Variants of an antibody Fv against XC_4246

The target was UPF0225 protein XC_4246 from Xanthomonas campestris pv. campestris.

Target sequence: MSPSTPTDPCPCGRAAGYAQCCGQYHAGAAAPDAETLMRARYSAYVRRNVDYLLASWHPSTRPAELALDEGGRTTWLGLNVQRAIATGADTAEVVFLARYRIGGGSAVRMTEHSRFVREDGHWYYLDAR

Starting Fv, numbered sequentially along each chain: VH: QVQLVQSGAEVKKPGASVKVSCKASGYTFTSYMIHWVRQAPGQGLEWMGRIITDSGNTKYAPRLQDRVTMTRDTSTSTVYMELSSLRSEDTAVYYCARPRVRGPWYWGQGTTVTVSS VL: DVVMTQSPLSLPVTLGQPASISCKSSQSLTRYKRYTFLNWFQQRPGQSPRRLIYWASNRASGVPDRFSGSGSGTDFTLKISRVEAEDVGVYYCMQDMGAPLTFGQGTRLEIK

Folding the sequences together gives this model.
Amino acid sequence: MSPSTPTDPCPCGRAAGYAQCCGQYHAGAAAPDAETLMRARYSAYVRRNVDYLLASWHPSTRPAELALDEGGRTTWLGLNVQRAIATGADTAEVVFLARYRIGGGSAVRMTEHSRFVREDGHWYYLDAR
Amino acid sequence: QVQLVQSGAEVKKPGASVKVSCKASGYTFTSYMIHWVRQAPGQGLEWMGRIITDSGNTKYAPRLQDRVTMTRDTSTSTVYMELSSLRSEDTAVYYCARPRVRGPWYWGQGTTVTVSS
Amino acid sequence: DVVMTQSPLSLPVTLGQPASISCKSSQSLTRYKRYTFLNWFQQRPGQSPRRLIYWASNRASGVPDRFSGSGSGTDFTLKISRVEAEDVGVYYCMQDMGAPLTFGQGTRLEIK
């Protein structure tokens, strides 16, 4: 049997099925580091998992409403994590490139420098710089 | 260990301003925001606003937004809350706090501001 | 702004007996299905507030298991299974779904 060929690949781009990758964090497991949290949040955008996006967002920076892809027109094309940097014992930053398309349009590249904090064994997203 | 230490009690006259400081230690100051909450004598808790310590961006309660200003000094890890045009109903204990997602919040010890003629 | 309404505002309780505090919100605090952005705070006399419950039913670390929270949507309850002398104080519900953060009026718990 070849377990290396997942039937439901994780959107974050790691070589694993969704359930064994970001799916475990969406189900409640704590992400072990900021990069993993950022990948789990990307997968949550792909799957429109509003609960995970809100729960993993620190309440001090969380928006009152989270607007997701209106009308389902966004197609996510991939994620490339460029840097993951510990900035303290419980703080980190991740620089990544995400690609997406709206409708039938051309691919759009988005680069973000995200900040993260760890509290009580759980990483949370703060904001983008 | 996380600590928030506030400046001492103030007595002010109506129409004056007060500036309360909140010095943070035991964590990376710019990675967390600070909230301000006040409590008039015998009354409940009122959220005044918050400041994102890295950027300086603020959000204030609508009731206070014309009179409150929050600032920070990243070199001293200190947040300030200034309330202008003071009235007797601004007499309260003023708290700074660093919120937590899971667990108890970190709170300053409180600063009593008394506004009297 | 989300309005938080508590009842009762004054709650005298016999030591060792249960206590129950109600909180209602003017909007649902359950965004999707799983998480409800409702908190309970305790303020003992002369002290800073202390968070007891987050996400409607999760006890913060160090909070005794006699405290429990329940509810979803707009109706919430804090229960103390056996009131102890150290539980005297004022209890506040609070929503952190978004700014401005808003508290209930408070419920003063006293031993009769």
């Amino acid at each position: 049997m070849s377990p290396s060929t997942p039937t439901d690949p994780c959107p974050c781009g790691r070589a694993a099925g969704y359930a064994q990758c970001c799916g475990q964090y969406h189900a409640g497991a704590a992400a072990p580091d900021a990069e993993t949290l950022m990948r789990a949040r990307y997968s949550a955008y792909v799957r429109r998992n509003v609960d995970y996006l809100l729960a993993s967002w620190h309440p001090s920076t969380r928006p009152a409403e989270l607007a997701l892809d209106e009308g389902g027109r966004t197609t996510w094309l991939g994620l490339n994590v460029q840097r993951a940097i510990a900035t303290g014992a419980d703080t980190a930053e991740v620089v990544f490139l995400a690609r997406y398309r709206i409708g039938g349009g051309s691919a759009v590249r988005m680069t973000e420098h995200s900040r993260f904090v760890r509290e009580d064994g759980h990483w949370y997203y703060l904001d983008a710089r | 260990q996380v600590q928030l230490v506030q400046s001492g009690a103030e007595v002010k006259k109506p129409g004056a301003s007060v500036k309360v400081s909140c010095k943070a230690s035991g964590y990376t100051f710019t990675s967390y925001m600070i909230h301000w909450v006040r409590q008039a004598p015998g009354q409940g808790l009122e959220w005044m606003g918050r400041i994102i310590t890295d950027s300086g961006n603020t959000k204030y309660a609508p009731r206070l937004q014309d009179r409150v200003t929050m600032t920070r000094d990243t070199s001293t890890s200190t947040v300030y809350m200034e309330l202008s045009s003071l009235r007797s109903e601004d007499t309260a204990v003023y708290y700074c706090a660093r919120p937590r997602v899971r667990g108890p919040w970190y709170w300053g010890q409180g600063t009593t501001v008394t506004v009297s003629s | 702004d989300v309005v938080m309404t508590q009842s009762p505002l004054s709650l005298p309780v016999t030591l060792g007996q249960p206590a129950s505090i109600s909180c209602k919100s003017s909007q649902s605090l359950t965004r999707y299905k799983r998480y409800t952005f409702l908190n309970w705070f305790q303020q003992r006399p002369g002290q800073s507030p202390r968070r007891l419950i987050y996400w409607a039913s999760n006890r913060a670390s160090g909070v005794p298991d006699r405290f429990s929270g329940s509810g979803s949507g707009t109706d919430f309850t804090l229960k103390i299974s056996r009131v102890e002398a150290e539980d005297v104080g004022v209890y506040y519900c609070m929503q952190d779904m978004g700014a401005p953060l808003t508290f209930g009026q408070g419920t003063r718990l006293e031993i009769k």

All structures and binding outcomes here were predicted by computer, and none was measured.

1. VH R102L + VL W55T came out ahead of the starting Fv in the prediction and became the working design. In CDR-H3, Leu102 still lay against target His122 but lacked the arginine's hydrogen bond to target Tyr124. In CDR-L2, Thr55 gave up the tryptophan's contact with target Ala55. These losses did not explain the gain.

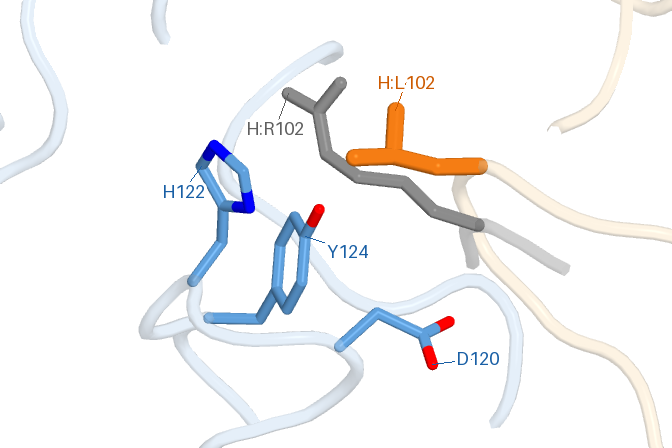
VH R102L near target Asp120, His122 and Tyr124, with the old side chain gray, the new one orange and target residues blue. These views use one predicted model apiece and draw its polar contacts as dashes; only those that persist from model to model count as bonds in the text.

2. VH L102R was computed to be favorable and was kept. Arginine held the contact with target His122 and restored the hydrogen bond to Tyr124, which probably explained its advantage. Only VL W55T now separated the working design from the start, pointing to that replacement as the helpful part of step 1.

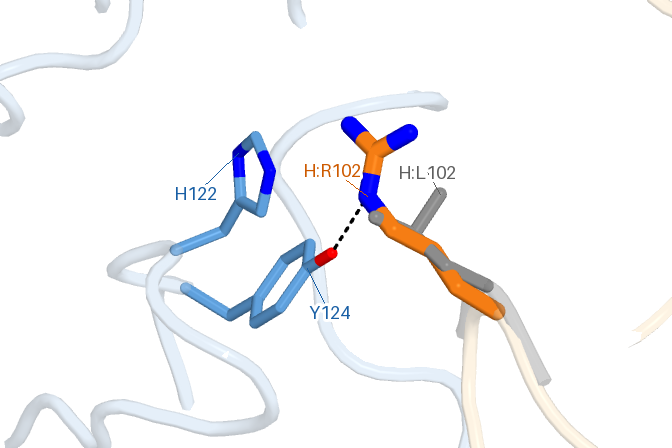
VH L102R beside target His122 and Tyr124.

3. With VL D96W, predicted affinity was lower, so the aspartate stayed. This CDR-L3 residue had grazed target Arg62, whereas tryptophan leaned on Pro59 in the same target loop. VL Tyr35 also lost its hydrogen bond to that arginine. A small acid may have suited this positively charged neighborhood better than a bulky ring.

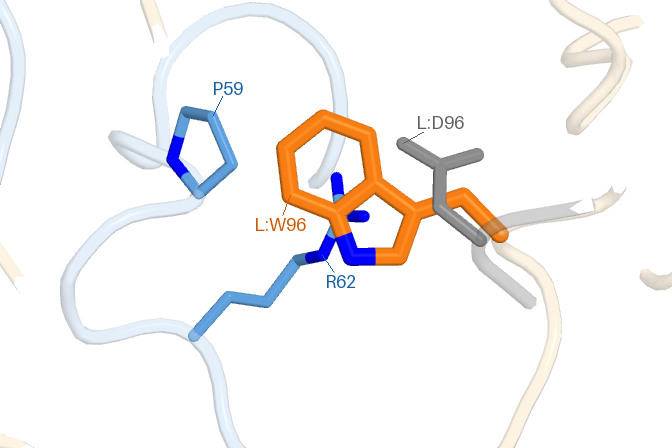
VL D96W with target Pro59 and Arg62.

4. VH M33P + VH V101P + VL T55W + VL M97L came out far ahead in the prediction, and all four were carried forward. VH Pro33 lost a backbone hydrogen bond to target Ser60 but still touched it and reached Leu126. VH Pro101 retained the valine's contacts with target His58, Pro59 and Tyr124, and traded a backbone hydrogen bond to Glu119 for packing. VL Trp55 again met target Ala55, while VL Leu97 made only glancing contacts. Proline restricts the backbone and may have steadied both VH loops, but this step could not divide the credit.

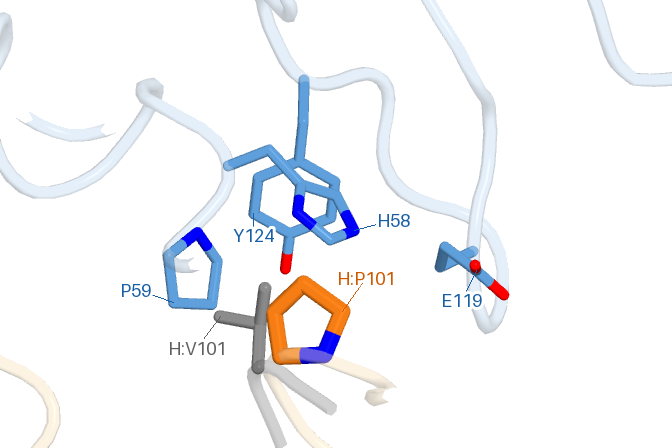
VH V101P among target His58, Pro59, Glu119 and Tyr124.

5. VH S31L + VH P101V + VL F37Y + VL D96S was computed to be strongly unfavorable and was dropped. VL Asp96 had by now been touching target Pro59 and holding Arg62 through a salt bridge and a backbone hydrogen bond; serine kept none of this. VL Tyr37 only skimmed target Leu54, Ala55 and Arg62, where phenylalanine had sat closely. VH Leu31 left target Thr91 for a backbone hydrogen bond to Ser60, and VH Val101 lost target His58. Any of these changes could have contributed.

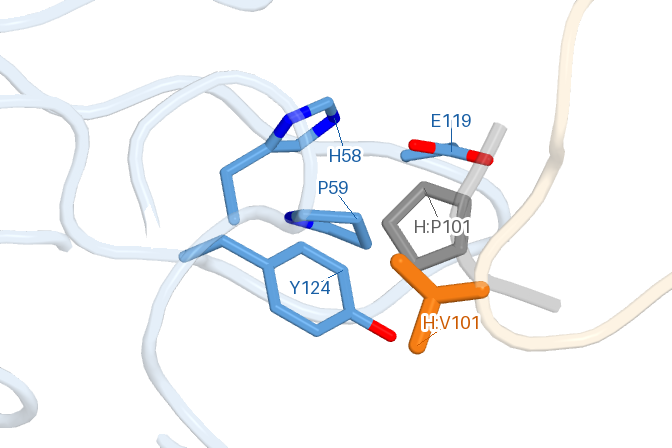
VH P101V with target His58, Pro59, Glu119 and Tyr124.

6. Predicted affinity was much lower for VL K33S + VL R34G, and neither was kept. In CDR-L1, Arg34 had rested on target Asp51 and hydrogen-bonded to the backbone of target His26 and Ala27. Glycine, having no side chain, retained only a backbone hydrogen bond to Asp51, while VL Ser33 lost the one lysine had made there. Losing the arginine's long reach was a likely cost.

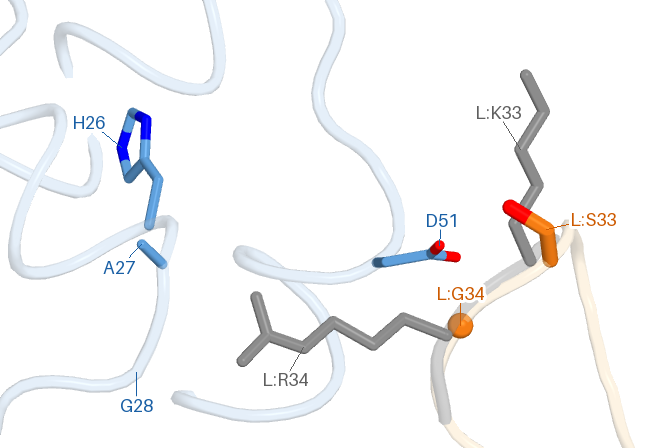
VL K33S + VL R34G near target His26, Ala27, Gly28 and Asp51.

7. VH P101L fell far behind in the prediction, leaving the working design unchanged. No reliable model of the complex emerged, so the leucine's contacts could not be read. Proline had nestled among target His58, Pro59, Glu119 and Tyr124, a space plausibly too tight for a longer side chain.

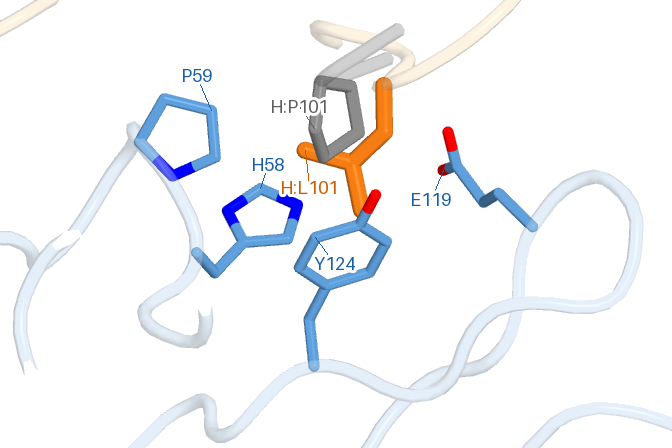
VH P101L with target His58, Pro59, Glu119 and Tyr124.

8. VH P101V alone was computed to be slightly unfavorable, and proline stayed. Valine still touched target His58, Pro59 and Tyr124, and met Glu119 through a backbone hydrogen bond instead of packing. A compact side chain therefore seemed tolerable here. So small a difference suggested that this exchange alone explained neither the large gain in step 4 nor the large loss in step 5.

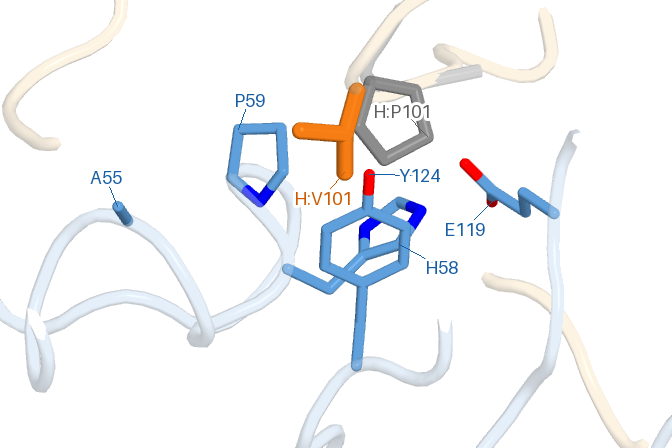
VH P101V among target Ala55, His58, Pro59, Glu119 and Tyr124.

9. VH R102T + VL Y32L left predicted affinity about level and was not adopted. VH Thr102 lost the hydrogen bonds to target His122 and Tyr124. VL Leu32 let go of target Val50 but stayed against Asp51, adding a backbone hydrogen bond. A new salt bridge from VH Arg100 to target Glu119 may have helped offset the losses.

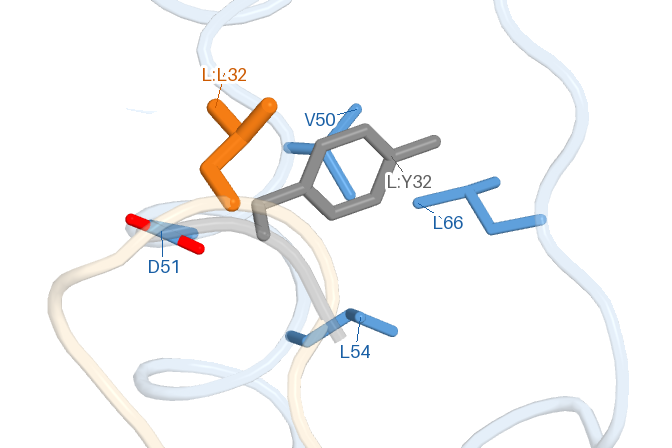
VL Y32L near target Val50, Asp51, Leu54 and Leu66.

10. VH Y32R + VH R102M + VL Y32I + VL D96Q came out far behind in the prediction and was discarded. VH Arg32 lost the tyrosine's contacts with target Asp90 and Thr91. It formed a salt bridge with target Glu119, but VH Arg98 lost its own, perhaps through competition for the same acid. VH Met102 lacked the hydrogen bonds to target His122 and Tyr124, and neutral VL Gln96 lacked the salt bridge to target Arg62. VL Ile32 behaved much as leucine had. No single replacement could be blamed.

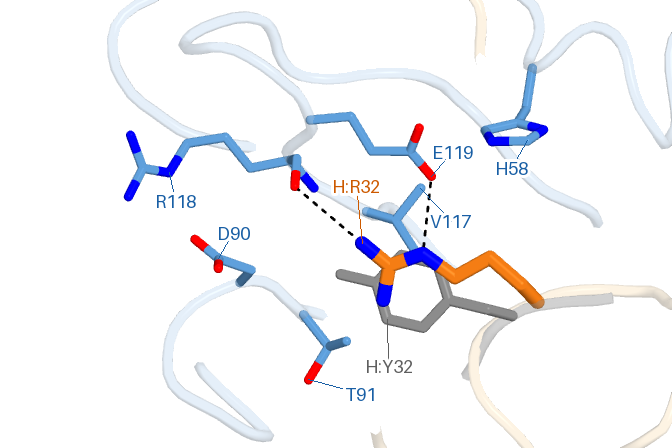
VH Y32R with target Asp90, Thr91, Val117, Arg118 and Glu119.

11. For VH T30Q + VH P101F + VL D96W + VL L97Y, predicted affinity was far lower, and the working design stood. The modelled complex was too uncertain to assign contacts. Crowding at VH 101 would fit step 7, and tryptophan at VL 96 had been unfavorable in step 3, but neither was isolated here.

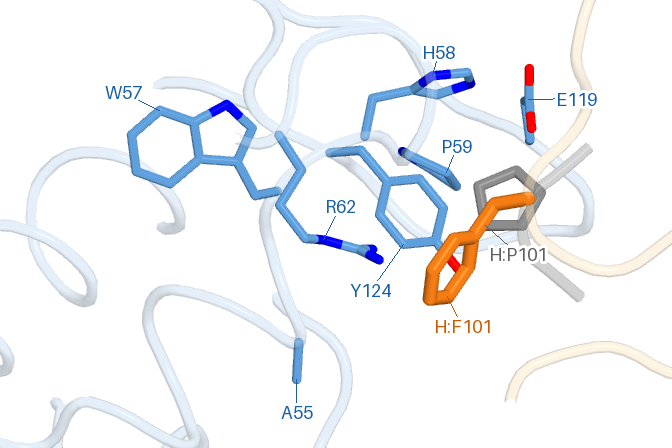
VH P101F with nearby target residues, including His58, Pro59, Glu119 and Tyr124.

12. VL Y32G edged slightly ahead in the prediction and entered the working design. Tyrosine had lain against Val50 and Asp51 on a target helix, which glycine only brushed. The contacts did not account for the gain, though a more flexible backbone might have let CDR-L1 settle more easily.

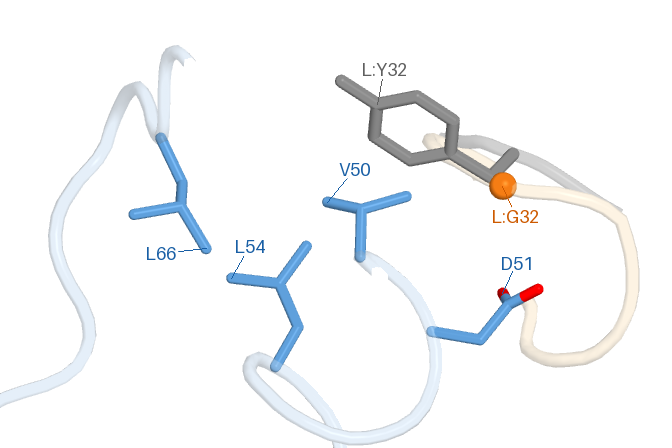
VL Y32G beside target Val50, Asp51, Leu54 and Leu66.

13. VH S31H was computed to be roughly neutral, so serine remained in CDR-H1. Histidine kept the contact with target Thr91, added a hydrogen bond to it and reached Thr87, while VH Tyr32 slipped off target Glu119. New polar contacts often bring little, because the same groups must give up bonds to water.

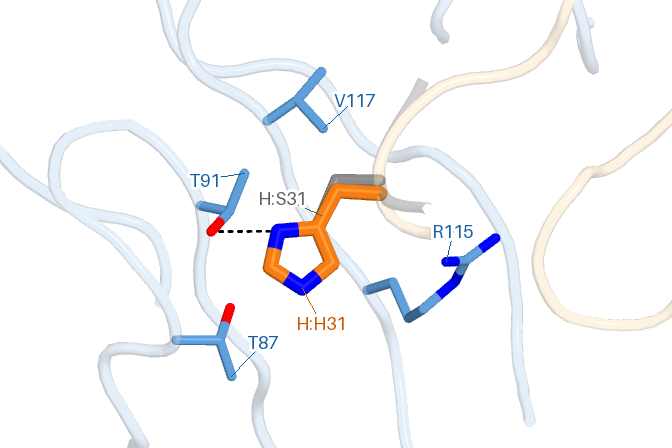
VH S31H near target Thr87, Thr91, Arg115 and Val117.

14. VH P101L, now alongside VL Gly32, again gave much lower predicted affinity and was rejected. As in step 7, the Fv could not be placed with confidence. The repeat supported the inference that leucine fitted poorly where proline met target His58, Pro59, Glu119 and Tyr124.

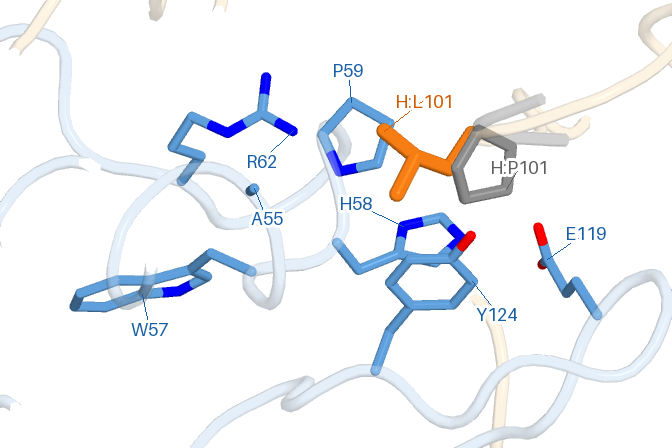
VH P101L with surrounding target residues, including His58, Pro59, Glu119 and Tyr124.

15. VL R31Q was computed to be unfavorable and was set aside. Both side chains touched target Leu54, but neighboring hydrogen bonds disappeared, from VL Arg34 to the target His26 backbone and from the VL Tyr35 backbone to target Asp51. The cost may therefore have been indirect, through the seating of CDR-L1.

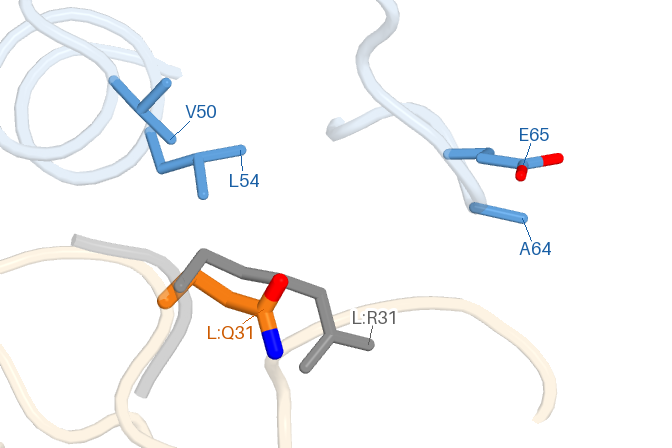
VL R31Q near target Val50, Leu54, Ala64 and Glu65.

16. VL G32Y + VL R34G came out behind in the prediction and was not retained. The restored tyrosine only grazed target Asp51, and VL Gly34 again lost the hydrogen bonds to the backbone of target His26 and Ala27. Since tyrosine and glycine at VL 32 had differed only slightly in step 12, removing the arginine was probably the larger cost.

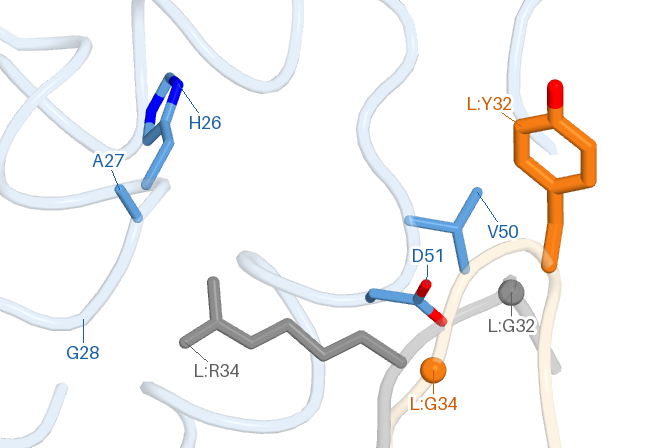
VL G32Y + VL R34G with target His26, Ala27, Gly28, Val50 and Asp51.

17. Predicted affinity was lower with VH G103Y, so glycine stayed. It had scarcely reached target Asp120, whereas tyrosine pressed against Glu119 and Asp120 and made a backbone hydrogen bond to the former. However, VH Ser31 and Tyr32 lost target Thr91, and Tyr32 also lost target Glu119. Added bulk in CDR-H3 seemed to come at the expense of CDR-H1.

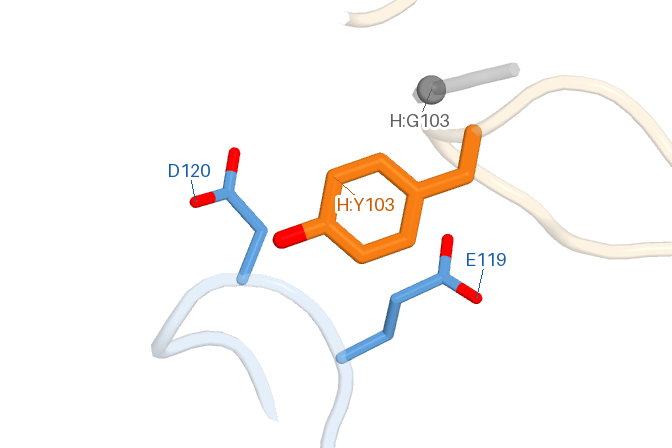
VH G103Y beside target Glu119 and Asp120.

18. VH P101V + VL R31Y + VL A60V + VL L101F came out about even in the prediction and was not carried forward. VH Val101 lost its contact with target Pro59, while VL Phe101 gained one that leucine had lacked. VL Tyr31 covered target Val50 as well as Leu54, and VL 60 made no lasting contact in either form. The added aromatic packing may have balanced a small cost from the VH valine.

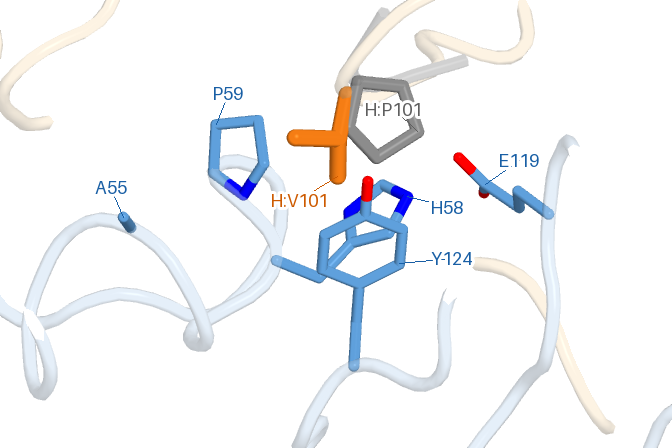
VH P101V among target Ala55, His58, Pro59, Glu119 and Tyr124.

The best design overall was the working design from step 12, which differed from the start by VH M33P + VH V101P + VL Y32G + VL M97L. Its predicted affinity was far higher than the start's, and its interface was modelled with confidence.

Final Fv: VH: QVQLVQSGAEVKKPGASVKVSCKASGYTFTSYPIHWVRQAPGQGLEWMGRIITDSGNTKYAPRLQDRVTMTRDTSTSTVYMELSSLRSEDTAVYYCARPRPRGPWYWGQGTTVTVSS VL: DVVMTQSPLSLPVTLGQPASISCKSSQSLTRGKRYTFLNWFQQRPGQSPRRLIYWASNRASGVPDRFSGSGSGTDFTLKISRVEAEDVGVYYCMQDLGAPLTFGQGTRLEIK

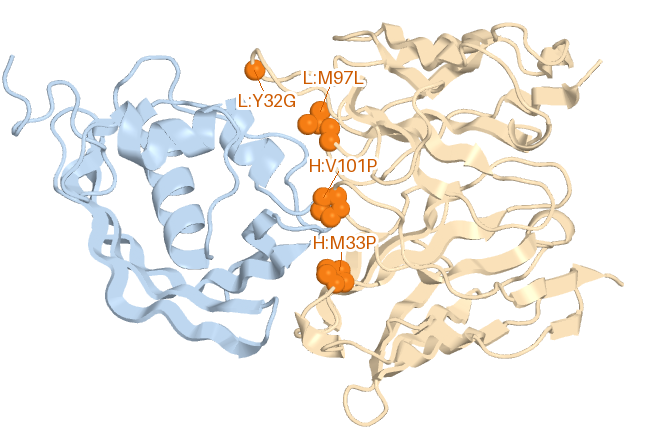
The whole final complex, with the target pale blue, the Fv pale orange and side chains that differ from the start as orange spheres.

In VH, the predictions favored a compact residue at 101, proline slightly over valine, against target His58, Pro59, Glu119 and Tyr124. VH Pro33 on target Ser60 and Leu126 belonged to the best combination but was never tested alone. VH Tyr32 lay across target Thr91, Val117 and Glu119. Complementary charges, never varied, surrounded this packing: VH Asp54 with target Arg115 and Arg129, VH Arg98 with target Glu119, and VH Arg100 with target Asp120. At VH 102, hydrogen-bonding arginine was preferred to leucine, although threonine was tolerated in one pair of replacements.

In VL, the predictions favored Arg34 reaching the backbone of target His26 and Ala27, Asp96 beside target Arg62, and Phe37 against target Leu54, Ala55 and Arg62, though much of that evidence came from combined replacements. Arginine was preferred to glutamine at VL 31, VL 32 needed no side chain, and VL Trp55 was not shown to be necessary. The predictions argued against leucine or phenylalanine at VH 101, tyrosine at VH 103, glycine at VL 34 and giving up the acid at VL 96.